# Designing a nanobody against profilin

Our target is a eumetazoan profilin: MSWQTYVDTNLVGTGNVSKAAIIATGNGALWAKSGDFNLSEEEAGNIAKNISNPSSFQAAGAKVEKEKYIFLRAKEDDGPVVYMKKGESGMCIVKCTQCILVGLYNPPIQPGNCNNVVEKLGEYLRNSGY

Our starting nanobody, numbered sequentially like the target, is: QVQLVETGGGLVQAGGSLRLSCAASGRGAGRLVMAWFRQAPGTEREFVALIDVMRATEYADSVKGRFVISRDNDKNMAYLQMNSLKSEDTAIYYCGATRKVLISNPDDESKYTYWGQGTQVTVSS

The two are predicted to dock like this:
């Protein structure tokens, strides 16, 4: 099993996530991403730096593919999970123990369907020690 | 405490198909990474296929395109559909399982905590 398989099968391959990445906690080093996801090292690093304190996204948002996403809310008790928006698009960020899942959605994907997919994989990986 | 039982082995002619089943029971049986290995006489046990709890799969190169692994999470079953069988597929097929995510080395037998007794598959010409 590879990290790329989880991205391709369990995230993007569901049809409920437009683009996805798995990055390391701490420094944001790339473990895997969907092929068309232009997540820069700086963007991944900023997500990894801030995810443990989700309120930090309220003031500055986050940039992904050079686009600013605005903070919607967080579930801090679950590890945390952060939801962000850019118009009718958005993203779900799930922190696990050793990695962080980033899933983007664009129309016609419903935000809740993307969130459910990313959180389900995140729960599985976190319970497995990742 | 987890027990694995393989079924579905038998004699089949070359070019034919066979479906193996692995039933998992006991505490934690619903959260297993499940795999098939095989062993012919005088050889080492060889990785065949793996399916994890999230249904991600991996196959040995020798079976890609011919074998399909699947699972039924409600019944804690894993299945191996074997198509286009060849004489070199003759072996005892073992179900192996673990509760750990396997990121690399699925062919490493030491990664699997639980093993079944095996089922014989014989492919005749």
């Amino acid at each position: 099993m590879s990290w790329q398989t989880y991205v391709d099968t369990n995230l993007v391959g569901t049809g409920n996530v437009s683009k996805a990445a798995i990055i390391a906690t701490g420094n944001g080093a790339l473990w895997a991403k969907s092929g068309d996801f232009n997540l820069s090292e700086e963007e991944a690093g900023n997500i990894a730096k801030n995810i443990s304190n989700p309120s930090s996204f309220q003031a500055a948002g986050a940039k992904v593919e050079k686009e600013k996403y605005i903070f919607l809310r967080a579930k801090e008790d679950d590890g945390p999970v952060v939801y962000m928006k850019k118009g009718e698009s958005g993203m779900c960020i799930v922190k696990c123990t050793q990695c962080i899942l980033v899933g983007l959605y664009n129309p016609p994907i419903q935000p809740g369907n993307c969130n459910n997919v990313v959180e389900k994989l995140g729960e599985y990986l976190r319970n497995s020690g990742y | 405490q987890v027990q694995l039982v393989e079924t579905g082995g038998g004699l089949v002619q070359a070019g034919g198909s066979l479906r193996l089943s692995c039933a998992a029971s006991g505490r934690g049986a619903g959260r297993l990474v499940m795999a098939w290995f095989r062993q012919a006489p005088g050889t080492e046990r060889e990785f065949v296929a793996l399916i994890d709890v999230m249904r991600a799969t991996e196959y040995a190169d020798s079976v890609k395109g011919r074998f399909v692994i699947s699972r039924d999470n409600d019944k804690n079953m894993a299945y191996l559909q074997m198509n286009s069988l060849k004489s070199e597929d003759t072996a005892i097929y073992y179900c192996g399982a673990t509760r750990k995510v396997l990121i690399s080395n699925p062919d490493d037998e030491s990664k699997y905590t639980y093993w079944g007794q095996g089922t014989q598959v014989t492919v005749s010409s």

Every structure and effect here is computed rather than measured, with each effect drawn from a comparison of predicted interfaces.

## 1. Candidate D52W

We begin in the binder's CDR2 with D52W, which is predicted to be strongly deleterious. The original Asp52 rests against the target's Met1 and Tyr6 and hydrogen-bonds to that tyrosine. With tryptophan, the model cannot place the nanobody reliably, so we have no new contacts to inspect. Plausibly, the ring is too large and cannot replace the carboxylate as a hydrogen-bond acceptor. The starting design remains our incumbent, the design to beat.

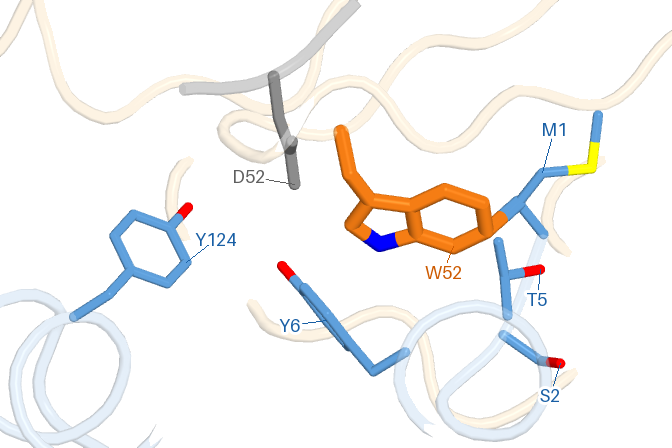
D52W near the target's Met1, Tyr6 and Tyr124, with the old side chain in gray, the new one in orange and target residues in blue. Each close-up shows one of several predicted models, with close polar atoms joined by dashes; a bond that most other predictions lack is treated as absent in the text.

## 2. Candidate L50F

Next comes L50F, also in CDR2, and we expect it to hurt badly. Leu50 only grazes the target's Met1, yet phenylalanine leaves the whole complex uncertain. So light a contact hardly explains the result, though a rigid ring may need more room than this spot offers. We keep leucine.

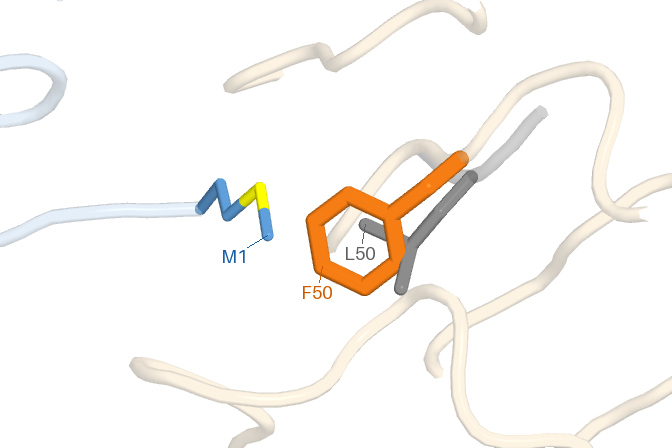
L50F beside the target's Met1.

## 3. Candidate M54F

For M54F, further along CDR2, the prediction is a large deleterious effect. Met54 lies against Lys120, Leu121 and Tyr124 on the target's C-terminal helix, while its backbone hydrogen-bonds to the target's Asn10. The mutant has no dependable binding geometry. A flexible methionine can probably follow this surface in a way that a flat ring cannot, and it stays.

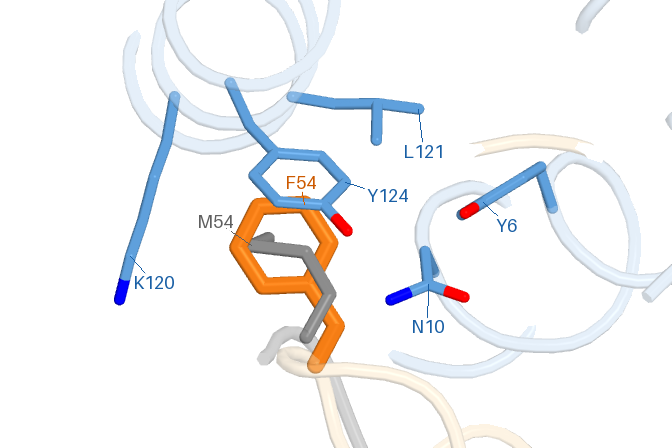
M54F among the target's Tyr6, Asn10, Lys120, Leu121 and Tyr124.

## 4. Candidate L50F+L102M

Now we pair a CDR2 mutation with one in CDR3, L50F+L102M, and the combination is expected to hurt severely. In the incumbent, Leu50 brushes the target's Met1 and Leu102 forms a backbone-to-backbone hydrogen bond with it. The candidate cannot be positioned with confidence. Remember that L50F did this by itself, so we learn little about methionine at 102. Neither mutation is kept.

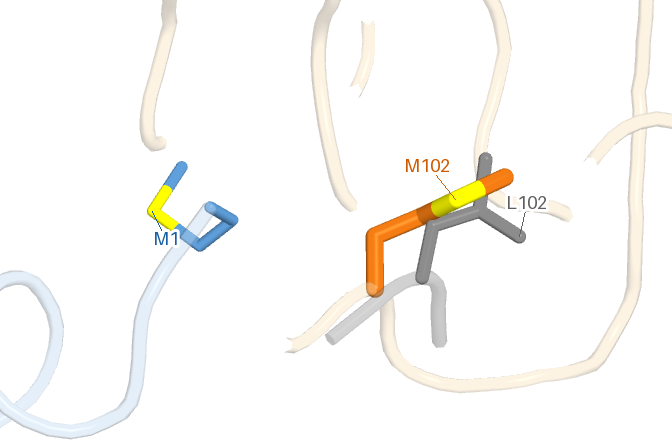
L102M beside the target's Met1.

## 5. Candidate V33I+V53R

V33I+V53R is predicted to be deleterious. Both binder valines face the target's Tyr124: Val33 in CDR1 just reaches it, and Val53 in CDR2 sits against it. After the change, the arrangement is unreliable. Arginine puts a long, charged chain where a compact hydrophobic one meets the ring, which could be the trouble, but isoleucine adds bulk too, and we cannot separate them. Both valines remain.

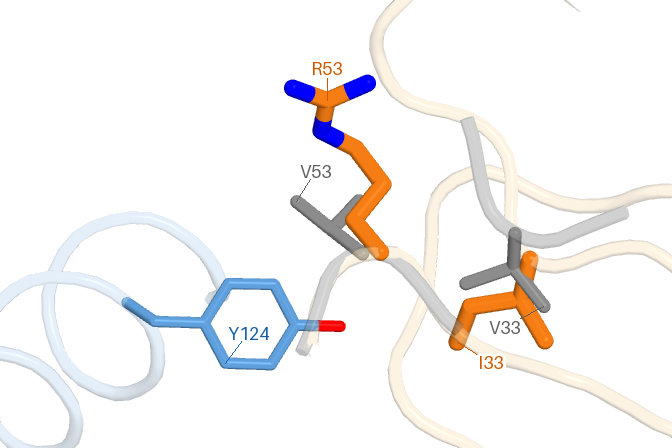
V53R and V33I around the target's Tyr124.

## 6. Candidate V101I

Let's turn to V101I in CDR3, which is predicted to be beneficial. Val101 nestles among the target's Tyr6, Tyr124, Ser128 and Tyr130. Isoleucine keeps the contacts with Tyr124, Ser128 and Tyr130, while both it and the binder's Asp52 lose their packing against Tyr6 in this structure. The contacts alone therefore don't explain the gain. One reading is that a slightly larger aliphatic chain fills this aromatic-lined site better. This candidate becomes the incumbent.

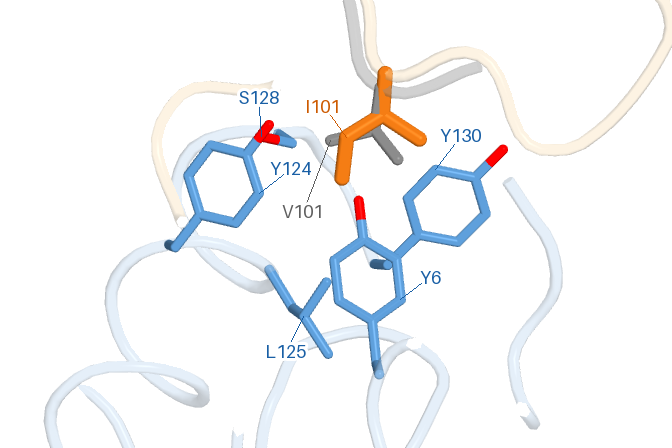
V101I with the target's Tyr6, Tyr124, Leu125, Ser128 and Tyr130.

## 7. Candidate I101Y+I103L

Staying in CDR3, we have I101Y+I103L, expected to hurt a great deal. The incumbent's Ile101 meets the target's Tyr124, Ser128 and Tyr130, and its Ile103 leans on the target's Trp3. The model finds no convincing placement for the double mutant. Tyrosine is the more drastic change and may crowd the site, although leucine's different branching could also matter. We retain both isoleucines.

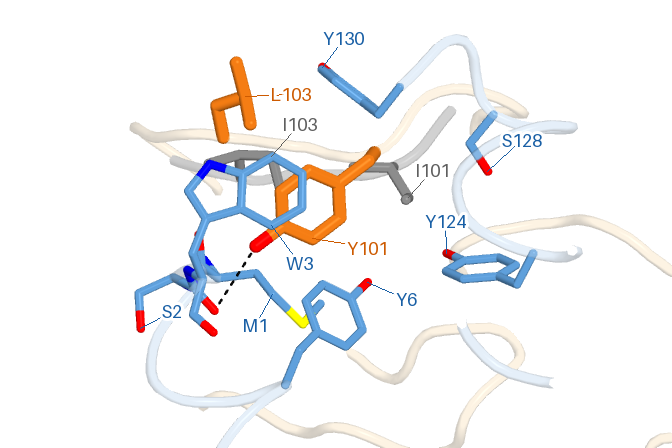
I101Y and I103L near the target's Met1, Trp3, Tyr6, Tyr124, Ser128 and Tyr130.

## 8. Candidate I101P+I103S

At the same positions, I101P+I103S is predicted to be highly deleterious. We can no longer trust the modelled complex, including the packing against the target's Trp3 and the patch around Tyr130. Proline constrains the backbone, and serine offers little hydrophobic surface to an aromatic ring. Either could be responsible, and the incumbent stands.

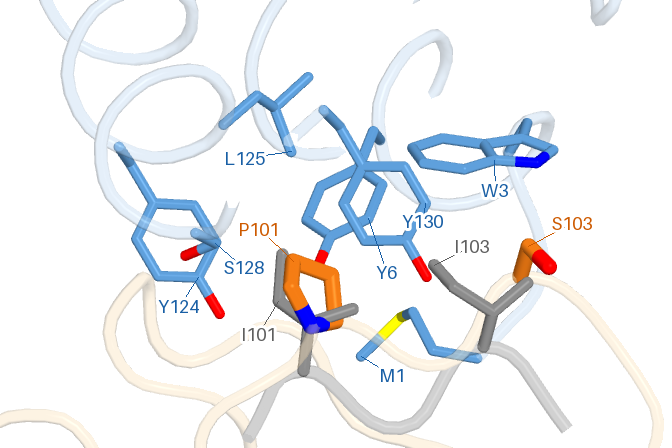
I101P and I103S near the target's Met1, Trp3, Tyr6, Tyr124 and Tyr130.

## 9. Candidate I101W

What about I101W on its own? We expect it to hurt substantially. Where isoleucine fits against the target's Tyr124, Ser128 and Tyr130, tryptophan leaves the nanobody without a well-defined position. Because this is a single mutation, the lesson is cleaner: a site lined with aromatic rings need not welcome another, probably for lack of space. Ile101 stays.

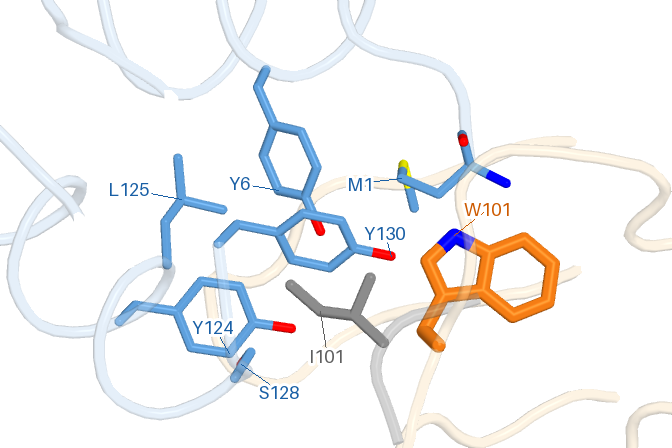
I101W with the target's Tyr6, Tyr124, Leu125, Ser128 and Tyr130.

## 10. Candidate D52F

Back in CDR2, D52F carries a large predicted penalty. The incumbent's Asp52 touches the target's Met1 and hydrogen-bonds to Tyr6, whereas the mutant gives no trustworthy interface. Phenylalanine is smaller than tryptophan, but it still adds bulk and has no side-chain atom to take over that bond. We hold on to aspartate.

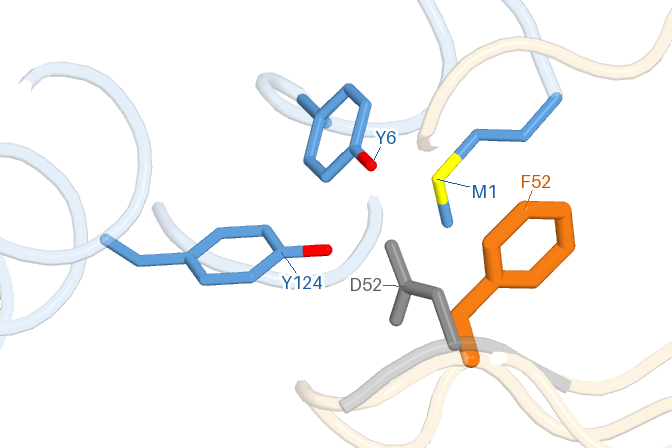
D52F near the target's Met1, Tyr6 and Tyr124.

## 11. Candidate T57A

The CDR2 mutation T57A is expected to help. Thr57 makes only glancing contact with the target's Met1, and alanine lightly brushes Met1 and Thr5. The more telling changes are next door. The binder's Asp52 and Ala56 now lie against the target's Tyr6, and its Glu58 trades a hydrogen bond to the Met1 backbone for packing against that residue. A smaller side chain may let the loop settle onto the target's N-terminal helix. We have a new incumbent, carrying V101I+T57A.

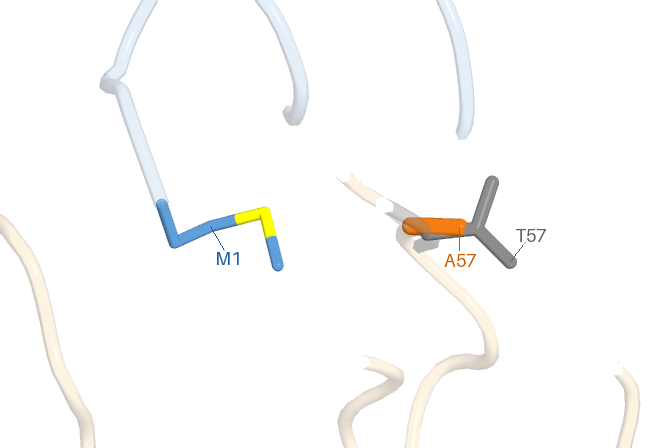
T57A beside the target's Met1.

## 12. Candidate D52T+I101E

With D52T+I101E, the predicted effect is strongly deleterious. In the current incumbent, Asp52 contacts the target's Met1 and hydrogen-bonds to Tyr6, while Ile101 reaches Tyr6 as well as Tyr124, Ser128 and Tyr130. The candidate's docking is uncertain. Threonine may not reproduce the aspartate's bond, and glutamate brings charge into a largely hydrophobic site. We cannot divide the blame, and we keep neither.

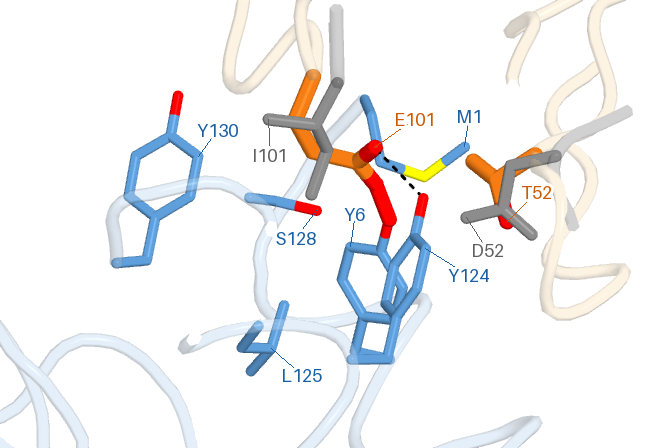
I101E and D52T among the target's Met1, Tyr6, Tyr124, Ser128 and Tyr130.

## 13. Candidate D52Y

D52Y is expected to hurt considerably. Tyrosine can form hydrogen bonds, but its hydroxyl sits much farther from the backbone than the carboxylate that engages the target's Tyr6. Again, no credible complex emerges. Taken with tryptophan and phenylalanine, this suggests that the position needs a short polar group and has little room for a ring. The incumbent is unchanged.

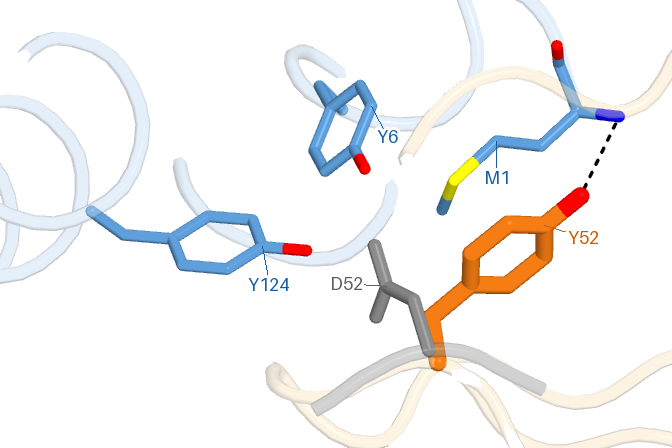
D52Y near the target's Met1, Tyr6 and Tyr124.

## 14. Candidate R55Q+I103M

Consider R55Q+I103M, which is predicted to be deleterious. At binder position 55 in CDR2, arginine and glutamine alike just skim the target's Thr9. In CDR3, however, Ile103 sits against the target's Trp3 and Tyr130, while methionine gives up both and only grazes Met1. That lost packing is the likelier cause, although removing the arginine's charge may contribute. We carry neither forward.

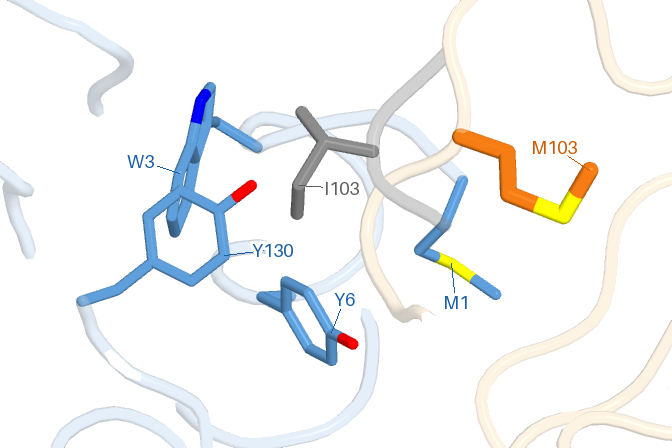
I103M with the target's Met1, Trp3, Tyr6 and Tyr130.

## 15. Candidate A57M

We return to CDR2 for A57M, and it is expected to hurt. Methionine makes the same faint contacts with the target's Met1 and Thr5 as alanine does. But look at its neighbor, the binder's Glu58, which loses its packing against Met1 and its hydrogen bonds to Thr5 and the Ser2 backbone. Alanine has now outperformed both threonine and methionine, suggesting that a small residue here helps position the loop. Ala57 remains.

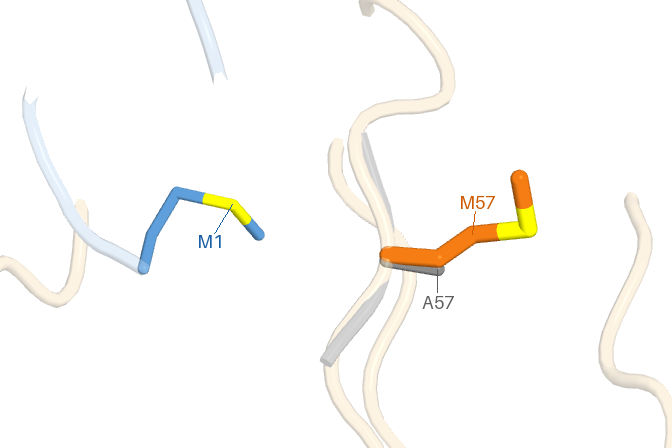
A57M beside the target's Met1.

## 16. Candidate I101L

The prediction for I101L is neutral. Leucine preserves the contacts with the target's Tyr124, Ser128 and Tyr130 and drops the one with Tyr6. This CDR3 position seems to care more about aliphatic character and size than about where the chain branches. With no clear gain, the incumbent keeps isoleucine.

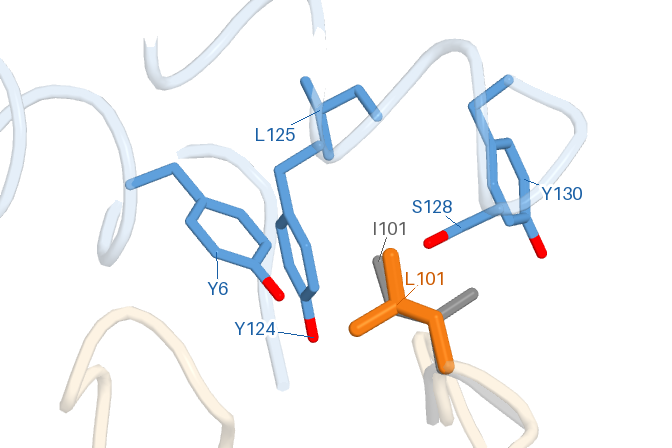
I101L with the target's Tyr6, Tyr124, Leu125, Ser128 and Tyr130.

## 17. Candidate L50I+L102F

Here is L50I+L102F, a pair predicted to be beneficial. The mutated residues keep their roles: Ile50 lies against the target's Met1, as leucine does in the incumbent, and Phe102 preserves the backbone hydrogen bond to it. Around them, the binder's Asp52 gains a hydrogen bond to the target's Tyr124, Glu58 settles against Thr5, and Ile103 reaches Met1. The binder's Met54 loses contact with Leu121. A subtle repositioning of both loops may explain the gain, but we cannot credit either mutation alone. Both enter the new incumbent.

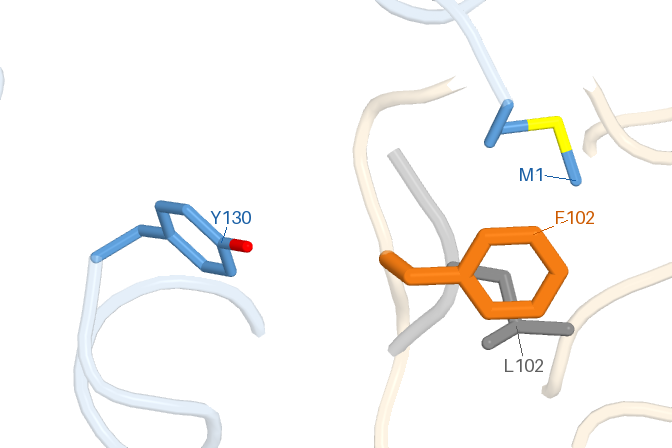
L102F with the target's Met1 and Tyr130.

## What this target wants from a binder

Our best design carries L50I+T57A+V101I+L102F. It has a confidently modelled interface and is predicted to be a large improvement on the start.

Its sequence is: QVQLVETGGGLVQAGGSLRLSCAASGRGAGRLVMAWFRQAPGTEREFVAIIDVMRAAEYADSVKGRFVISRDNDKNMAYLQMNSLKSEDTAIYYCGATRKIFISNPDDESKYTYWGQGTQVTVSS

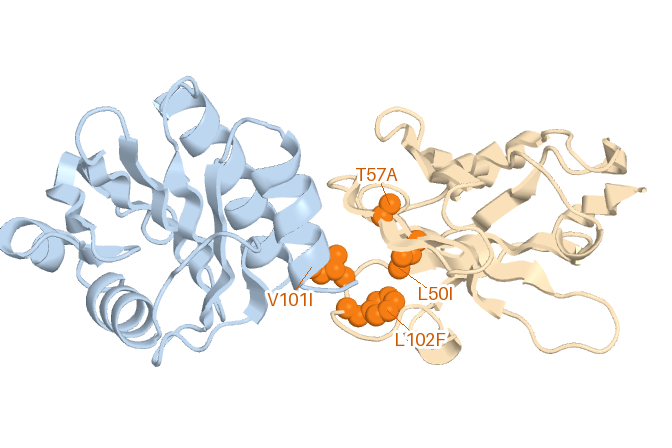
The whole final complex, with profilin in pale blue, the nanobody in pale orange and the side chains that differ from the start as orange spheres.

The predictions favor a binder that spans profilin's two terminal helices and holds its N-terminus. In CDR2, they favor the short, polar Asp52, hydrogen-bonded to the target's Tyr6 and Tyr124. Beside it, the compact Val53 and flexible Met54 cover the C-terminal helix, and Ala56 meets the target's Tyr6. Position 57 does best when small, apparently helping Glu58 bond to the target's Ser2 and Thr5.

In CDR3, they favor isoleucine or leucine at 101, against the target's Tyr124, Ser128 and Tyr130, and the best design retains Ile103 against Trp3 and Tyr130. The target's Met1 is held by backbone hydrogen bonds from the binder's Phe102 and Ser104 and by packing from Ile50, Glu58 and Ile103. Ile50 and Phe102 are supported only as a pair.

The predictions argue against aromatic rings at binder positions 50, 52 and 54, tryptophan at 101 and methionine at 57. More tentatively, since these changes only come in pairs, they discourage charge at 53 or 101, tyrosine or proline at 101, and replacing Ile103. Overall, they favor modest adjustments of shape that preserve the hydrogen bonds to the target's terminal helices and N-terminus.